Tuning an antibody against the fungal ubiquitin-like protein pmt3/smt3

The target is the fungal ubiquitin-like protein pmt3/smt3: MNDERSNASEEREEKKPVSTEHVNLKDGNEVFFKIKRGTALKKLMETYCERQGKNMAAVRFLVDGERIQPTQSPEDLDMEDGDTIEVMM

The starting binder is an antibody Fv: VH: EVQLVESGGGLVQPGGSLRLSCAASGYTFGDYSIHWVRQAPGKGLEWVGYNDLFYGLINYNEKFKGRFTISSDKSKNTAYLQMNSLRAEDTAVYYCSRFDPDFGLDYWGQGTLVTVSS VL: DIQMTQSPSSLSASVGDRVTITCRASQAISNFLAWYQQKPGKAPKLLIYSASKLHTGVPSRFSGSGSGTDFTLTISSLQPEDFATYYCQESLQSQMTFGQGTKVEIK

The predicted pose of the binder on its target:
């Protein structure tokens, strides 16, 4: 997982690119996604469901036992690289 | 207690339009889907479509060819089924039901009758 | 779309009989299958979810089994109040298809 991100860190601080998170979706198997910390998780949820052939309306996504809102980002959830989102049927 | 109440059914001529409402109470409306299911006289259940309020998704049975539009108003805890270009074969009792990801269609309204007749 | 085919379309049985209704999916749907009961003039009522789990308040004489494509609803000892039409429905795909229904009549 690389550290390049496009939010451009108030651009001219001469810092490393904004971090990209590696997020694990776990439903009995692990599926890995790369997502920017500030990006809402809805697209990741949609992509996961499309790849798995699942009806998204029948699926819940949880972090630490709490259902996550599709508008929340990894930053909103205080997630770090390699953190896990649980997928419930 | 979870309750769903359909309204807006009635007699309408072919080619007409009708909007059905599904008023929900007793639960957090935005956490679930609302499904529309119809049943023609003497026939089985036919799934019409849903509005998932949590993800903001809408999906339709292809049979209705865009004649039906599903929507909702979270501030009123109400789902809607707009039916246009109605035909005699659209005569049915129309139900709304809550979809729970854990249980399926766990609560149903009483239904509202739509009759399409000259 | 996944097609759901129920068998039989109707049956008659006596109080106390064991009744079996089957539902077959045109594609594998794992355990994403529910059973509903509908009495005349009333809305459907959820009986079984996840193929085999009883919904709250459903009498234990009802049971569900199956996975993949073949599913069964069983009423171990039919009661007068079980006169109804029974529907299966898949919830795996975006098109949430019902079976055509099985009407159970008491002799």
């Amino acid at each position: 997982m690389n550290d390049e991100r496009s939010n451009a860190s108030e651009e001219r601080e001469e810092k490393k690119p904004v971090s990209t998170e590696h997020v694990n979706l776990k439903d009995g198997n692990e599926v890995f996604f790369k997502i920017k910390r500030g990006t809402a998780l809805k697209k990741l949820m949609e992509t996961y469901c499309e790849r798995q052939g699942k009806n998204m309306a029948a699926v819940r996504f949880l972090v630490d036992g709490e259902r996550i809102q599709p508008t929340q980002s990894p930053e909103d959830l205080d997630m770090e690289d390699g953190d896990t989102i649980e997928v419930m049927m | 207690e979870v309750q769903l109440v359909e309204s807006g059914g009635g007699l309408v001529q072919p080619g007409g339009s009708l909007r059905l409402s599904c008023a929900a109470s007793g639960y957090t409306f935005g956490d679930y889907s609302i499904h529309w299911v119809r049943q023609a006289p003497g026939k089985g259940l036919e799934w019409v479509g849903y509005n998932d309020l949590f993800y903001g998704l809408i999906n339709y049975n292809e049979k209705f060819k865009g004649r039906f539009t599903i929507s909702s108003d979270k501030s009123k805890n109400t789902a809607y089924l707009q039916m246009n270009s109605l035909r005699a074969e659209d005569t049915a009792v129309y139900y709304c039901s809550r979809f729970d990801p854990d249980f399926g269609l766990d609560y149903w309204g009483q239904g509202t009758l739509v009759t399409v007749s000259s | 779309d996944i097609q759901m085919t129920q068998s039989p379309s109707s049956l008659s049985a006596s109080v106390g009989d064991r009744v079996t209704i089957t539902c077959r999916a045109s594609q594998a749907i794992s355990n994403f299958l529910a059973w509903y009961q509908q009495k005349p003039g009333k809305a459907p009522k959820l009986l079984i979810y996840s193929a085999s789990k009883l919904h709250t308040g459903v009498p234990s004489r009802f049971s569900g089994s199956g996975s993949g494509t073949d599913f069964t609803l069983t009423i171990s000892s039919l009661q007068p109040e079980d006169f109804a039409t029974y529907y299966c429905q898949e919830s795996l795909q975006s098109q949430m298809t019902f079976g055509q229904g099985t009407k159970v009549e008491i002799k």

The site centers on target N55 through F61, joined by K42 and M45 on a helix and by loop residues R67, Q69, P70 and M89. Antibody residues are marked heavy or light and numbered sequentially along each chain. All structures and effects here come from computational assessment of the interface, with nothing measured in the lab.

Heavy L57V, in CDR-H2, has a positive predicted effect. The leucine rests against target M56, and the shorter, branched valine meets both M56 and E46. Light S91 and M96 also pick up contacts with target N55, while heavy Y55 loses its packing on target A57, so the benefit may come from a small resettling of the interface. This mutant becomes the baseline.

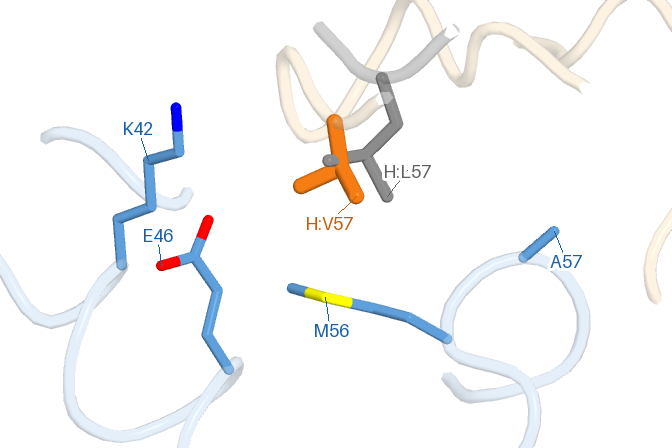
Heavy L57V near target E46 and M56, with the old side chain gray, the new one orange and target residues blue. Throughout, dashed lines are the polar contacts of just the one model drawn; the text follows the consensus of the predictions, so the two can differ.

Heavy Y50R, also in CDR-H2, is much less likely to bind, by the model. The tyrosine hydrogen-bonds to target N55 and lies against A57, a job that may not suit a flexible, charged arginine. The mutant cannot be placed reliably on the target, so its contacts are unknown.

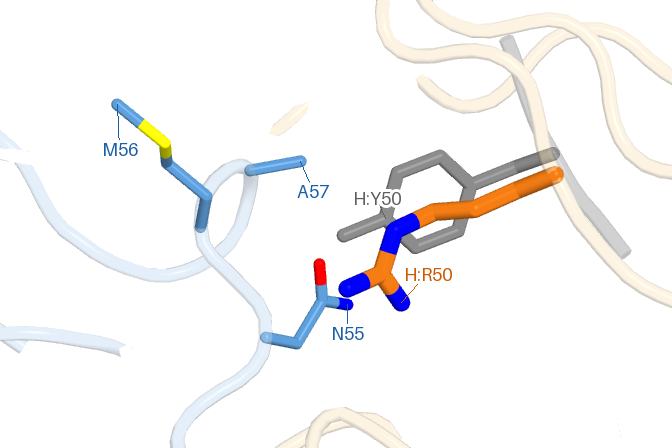
Heavy Y50R beside target N55, M56 and A57.

For heavy S33G/F54G with light F32M, the predicted effect is strongly negative. In the baseline, heavy S33 grazes target A57, heavy F54 covers target R67, Q69 and P70, and light F32 leans on target M89. No dependable structure emerges. Losing the heavy F54 ring is a plausible cause, but the three mutations cannot be separated here.

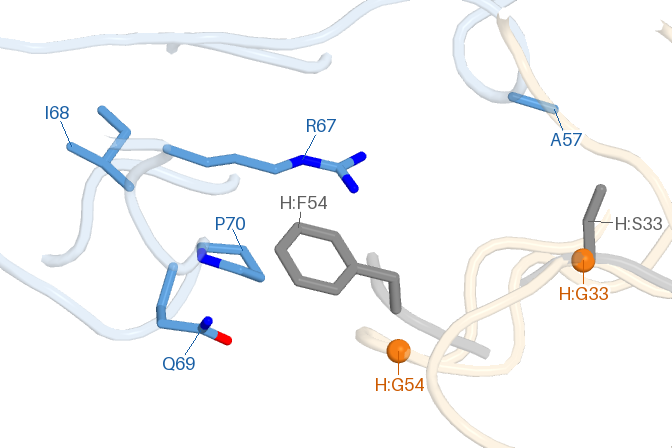
Heavy S33G/F54G laid onto the baseline pose, with target A57 and R67 through P70.

Light S91F/L92I/S94V, in CDR-L3, has a large negative predicted effect. Light S91 and L92 hold target N55 through backbone hydrogen bonds, and light S94 skims target G53 and N55. The new arrangement is uncertain, but bulkier or differently branched side chains could push that backbone out of position.

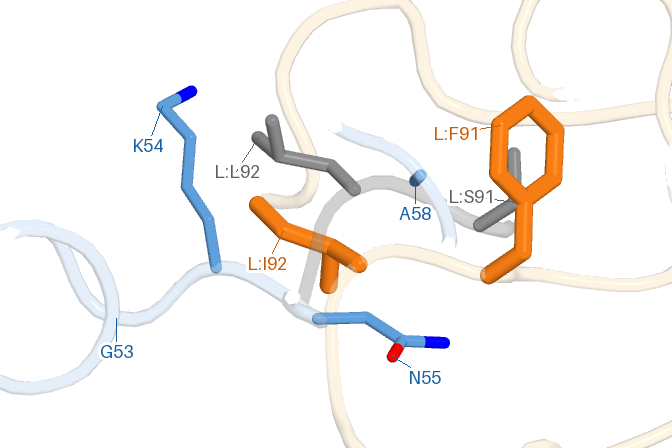
Light S91F/L92I near target G53, K54, N55 and A58.

With heavy Y55F, in CDR-H2, the model finds binding far less likely. The tyrosine nestles among target M45, M56, F61 and P70, and hydrogen-bonds to R67 and the backbone of V59. Phenylalanine lacks only the hydroxyl, yet yields no convincing complex, which suggests that this polar tip anchors the ring.

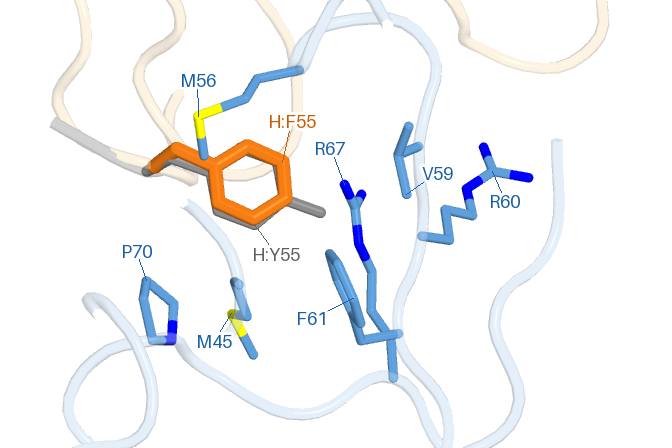
Heavy Y55F among target M45, M56, V59, F61, R67 and P70.

The predicted effect of heavy V57A is sharply negative. Valine touches target E46 and M56, and alanine's lone methyl may be too short to do so, though the mutant's placement is too uncertain to tell.

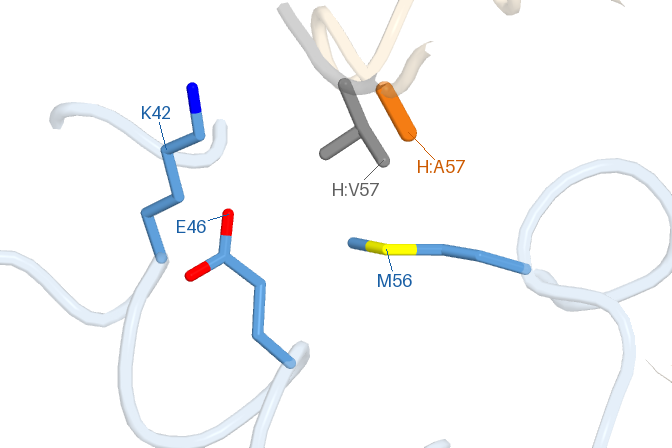
Heavy V57A near target K42, E46 and M56.

Heavy Y50W/F54Y with light F32Y is about neutral in the prediction. Heavy W50 stays against target A57 but gives up the hydrogen bond to N55. Heavy Y54 trades contact with target P70 for I68 and bonds to its backbone, while light Y32 bonds to the backbone of target M89. Heavy Y55 adds a bond to the target F61 backbone and packing against R67. Gains and losses may cancel, and the baseline stays.

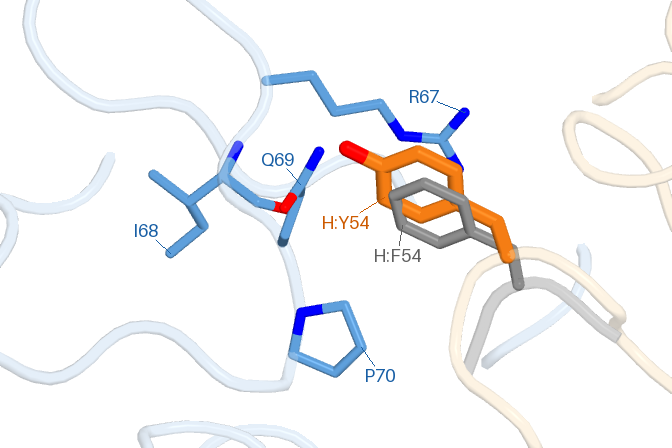
Heavy F54Y beside target R67, I68, Q69 and P70.

Heavy S33D, in CDR-H1, makes binding much less likely, by the model. The serine only brushes target A57, so lost contact hardly explains it, and the mutant has no reliable structure. Perhaps a charge is costly to bury beside a nonpolar alanine.

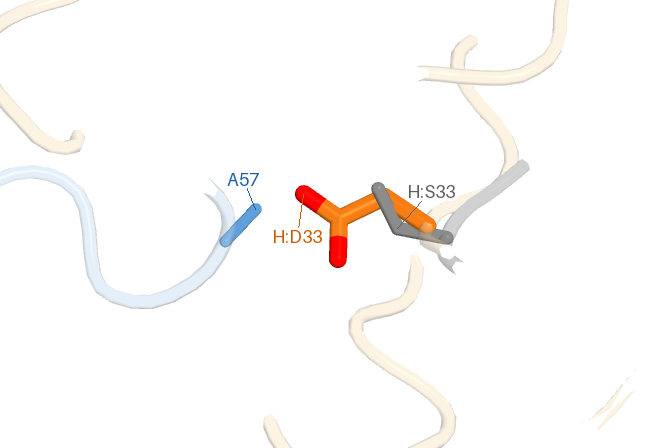
Heavy S33D laid onto the baseline pose, next to target A57.

In CDR-H3, heavy D102Y has a strongly negative predicted effect. The aspartate forms a salt bridge with target R60, which a neutral tyrosine cannot replace. That loss probably explains why the model no longer settles on a complex.

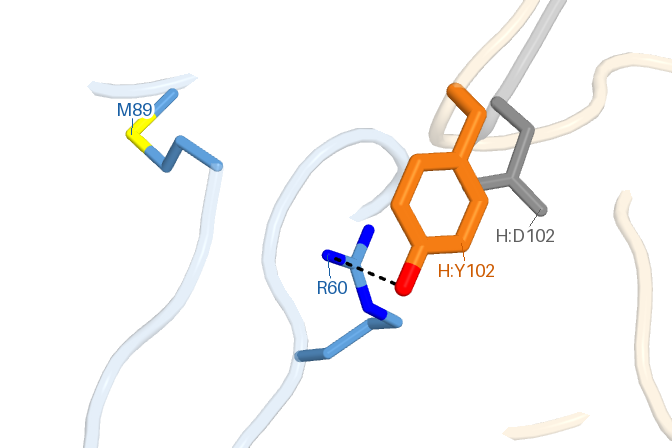
Heavy D102Y with target R60 and M89.

The model rates heavy Y50T far less likely to bind. Threonine keeps a hydroxyl but is probably too short to reach target N55 or cover A57 as tyrosine does. As with arginine here, the ring is gone and the bound position is unresolved.

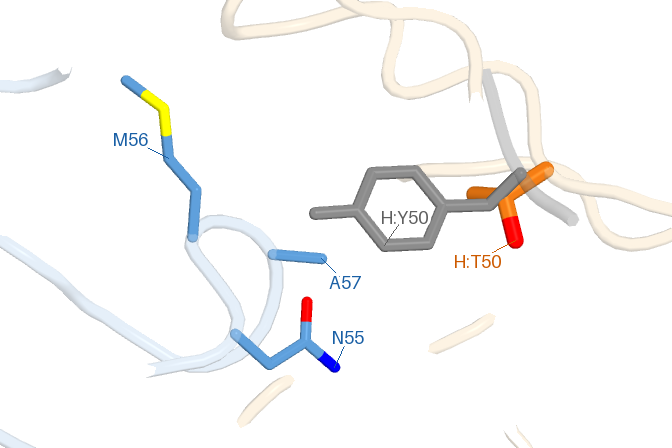
Heavy Y50T beside target N55, M56 and A57.

For heavy Y55R, the predicted effect is large and negative. Arginine can donate hydrogen bonds, but it would bring a charge into the oily pocket around target M45, M56 and F61, and no trustworthy fit results. Together with the phenylalanine mutant, this suggests that the pocket needs both ring and hydroxyl.

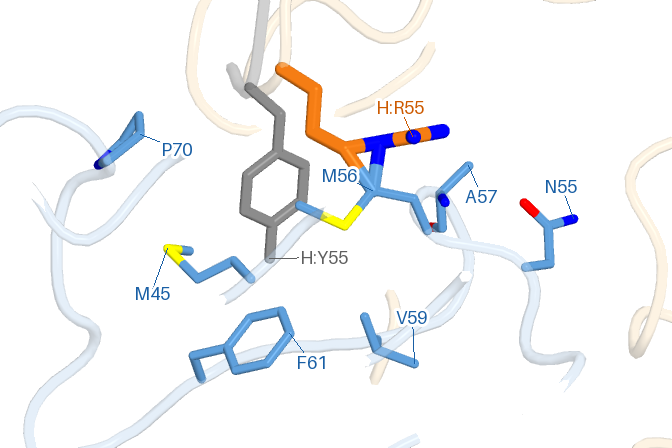
Heavy Y55R among target M45, M56, V59, F61 and P70.

Heavy H35L/F54Y/P101V, spanning all three heavy CDRs, is predicted to be much less likely to bind. In the baseline, heavy H35 just reaches target A57, heavy F54 lies along the target R67 loop, and heavy P101 sits on target A58. The new contacts are unclear. Since heavy F54Y was tolerated in another combination, suspicion leans toward losing the histidine or the loop-stiffening proline.

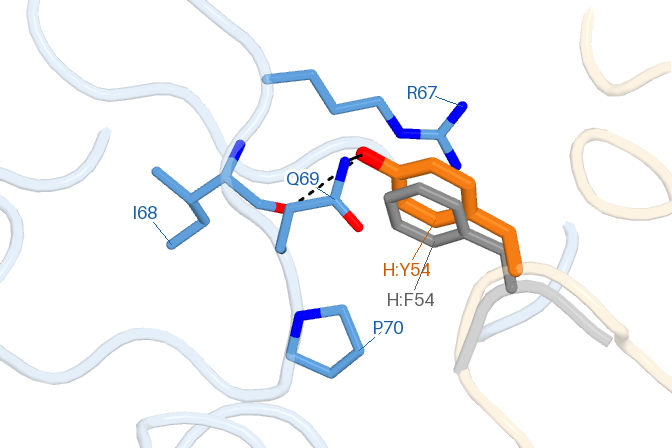
Heavy F54Y with target R67 through P70.

Light F32Y alone, in CDR-L1, leaves predicted binding essentially unchanged. The ring still rests on target M89, and the new hydroxyl bonds to that residue's backbone. Such a bond may merely replace one to water. The mutation is not kept.

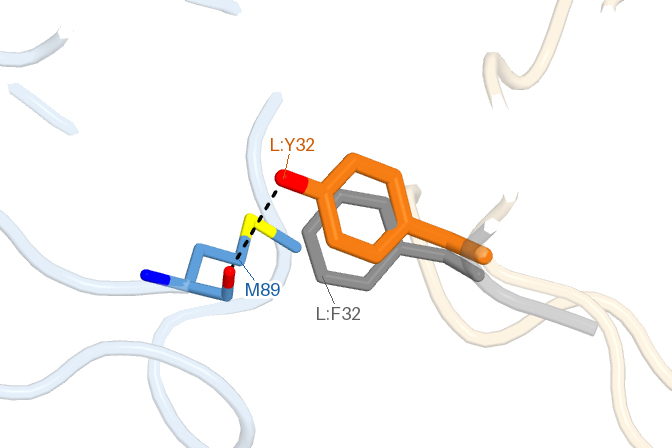
Light F32Y against target M89.

Light Q93R, in CDR-L3, is more likely to bind, by the model. Glutamine makes only glancing contact with target G53 and N55, whereas arginine hydrogen-bonds to the G53 backbone. Its longer reach plausibly brings a donor to the carbonyl there. The mutation joins heavy L57V in the baseline.

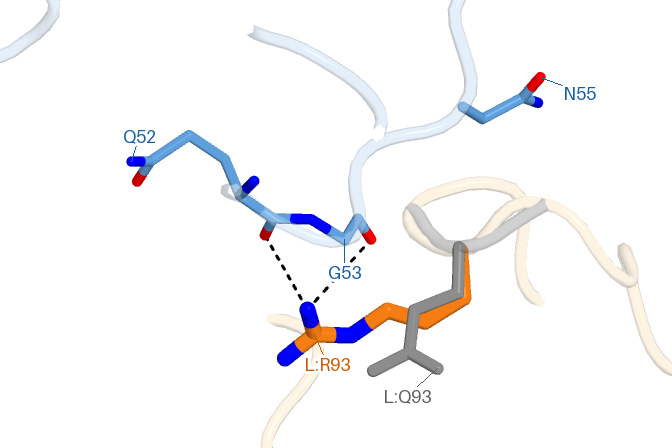
Light Q93R near target Q52, G53 and N55.

Heavy D31F/F99L with light S91D has a strongly negative predicted effect. Beforehand, heavy D31 grazes target R67, heavy F99 covers target A57 and A58, and light S91 makes a backbone hydrogen bond with target N55. The mutant's geometry is unreliable. Removing the ring over the alanines or adding charge near target N55 could each hurt, but neither is tested alone.

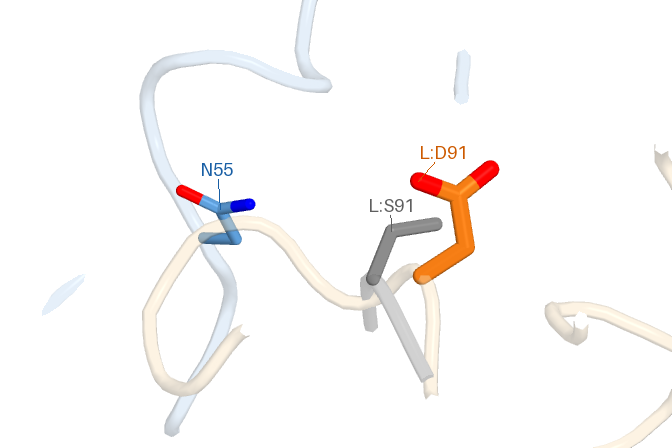
Light S91D laid onto the baseline pose, beside target N55.

For light F32M/S94N/Q95E, the predicted effect is positive. Light M32 preserves the packing on target M89, light N94 extends a faint contact with target N55 to K54 and M56, and light position 95 has no lasting contact before or after. These contacts do not explain the gain or single out a mutation. All three enter the baseline.

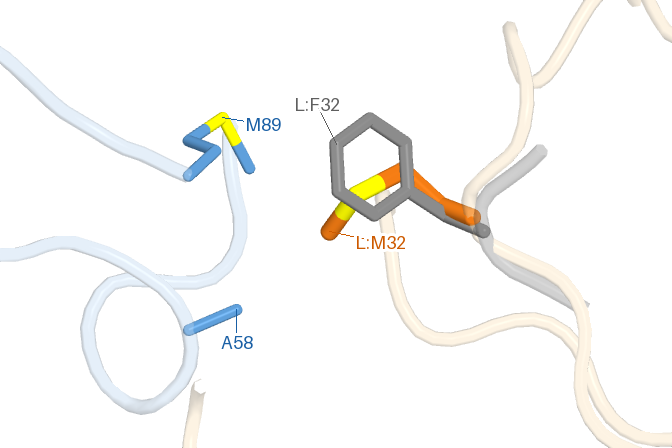
Light F32M with target A58 and M89.

The best design combines heavy L57V with light F32M/Q93R/S94N/Q95E. By the model, it is far more likely to bind than the starting antibody, although confidence in its interface is only moderate.

Its sequence is: VH: EVQLVESGGGLVQPGGSLRLSCAASGYTFGDYSIHWVRQAPGKGLEWVGYNDLFYGVINYNEKFKGRFTISSDKSKNTAYLQMNSLRAEDTAVYYCSRFDPDFGLDYWGQGTLVTVSS VL: DIQMTQSPSSLSASVGDRVTITCRASQAISNMLAWYQQKPGKAPKLLIYSASKLHTGVPSRFSGSGSGTDFTLTISSLQPEDFATYYCQESLRNEMTFGQGTKVEIK

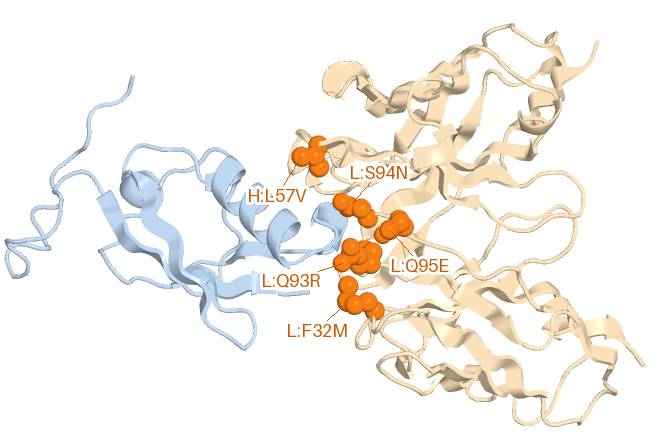
The final complex, with the target pale blue, the binder pale orange and side chains that differ from the start as orange spheres.

Against this target, the predictions favor a tyrosine at heavy 55, with its ring among target M45, M56, F61 and P70 and its hydroxyl available for hydrogen bonding. Around it, they favor aromatic rings at heavy 50 and probably 54, valine over leucine or alanine at heavy 57, and aspartate at heavy 102 to pair with target R60. Heavy F99 and P101 supply nonpolar cover for target A57 and A58, though neither is varied alone.

On the light chain, the favored design holds target N55 with the backbone of light S91 and L92 and offers target M89 a methionine or aromatic ring at light 32. Arginine is preferred to glutamine at light 93, although its bond to target G53 is not among the final design's steady contacts. The predictions argue against putting a charge at heavy 33, 50 or 55, removing the heavy Y55 hydroxyl or breaking the salt bridge, and they show that an extra hydrogen bond need not improve a design.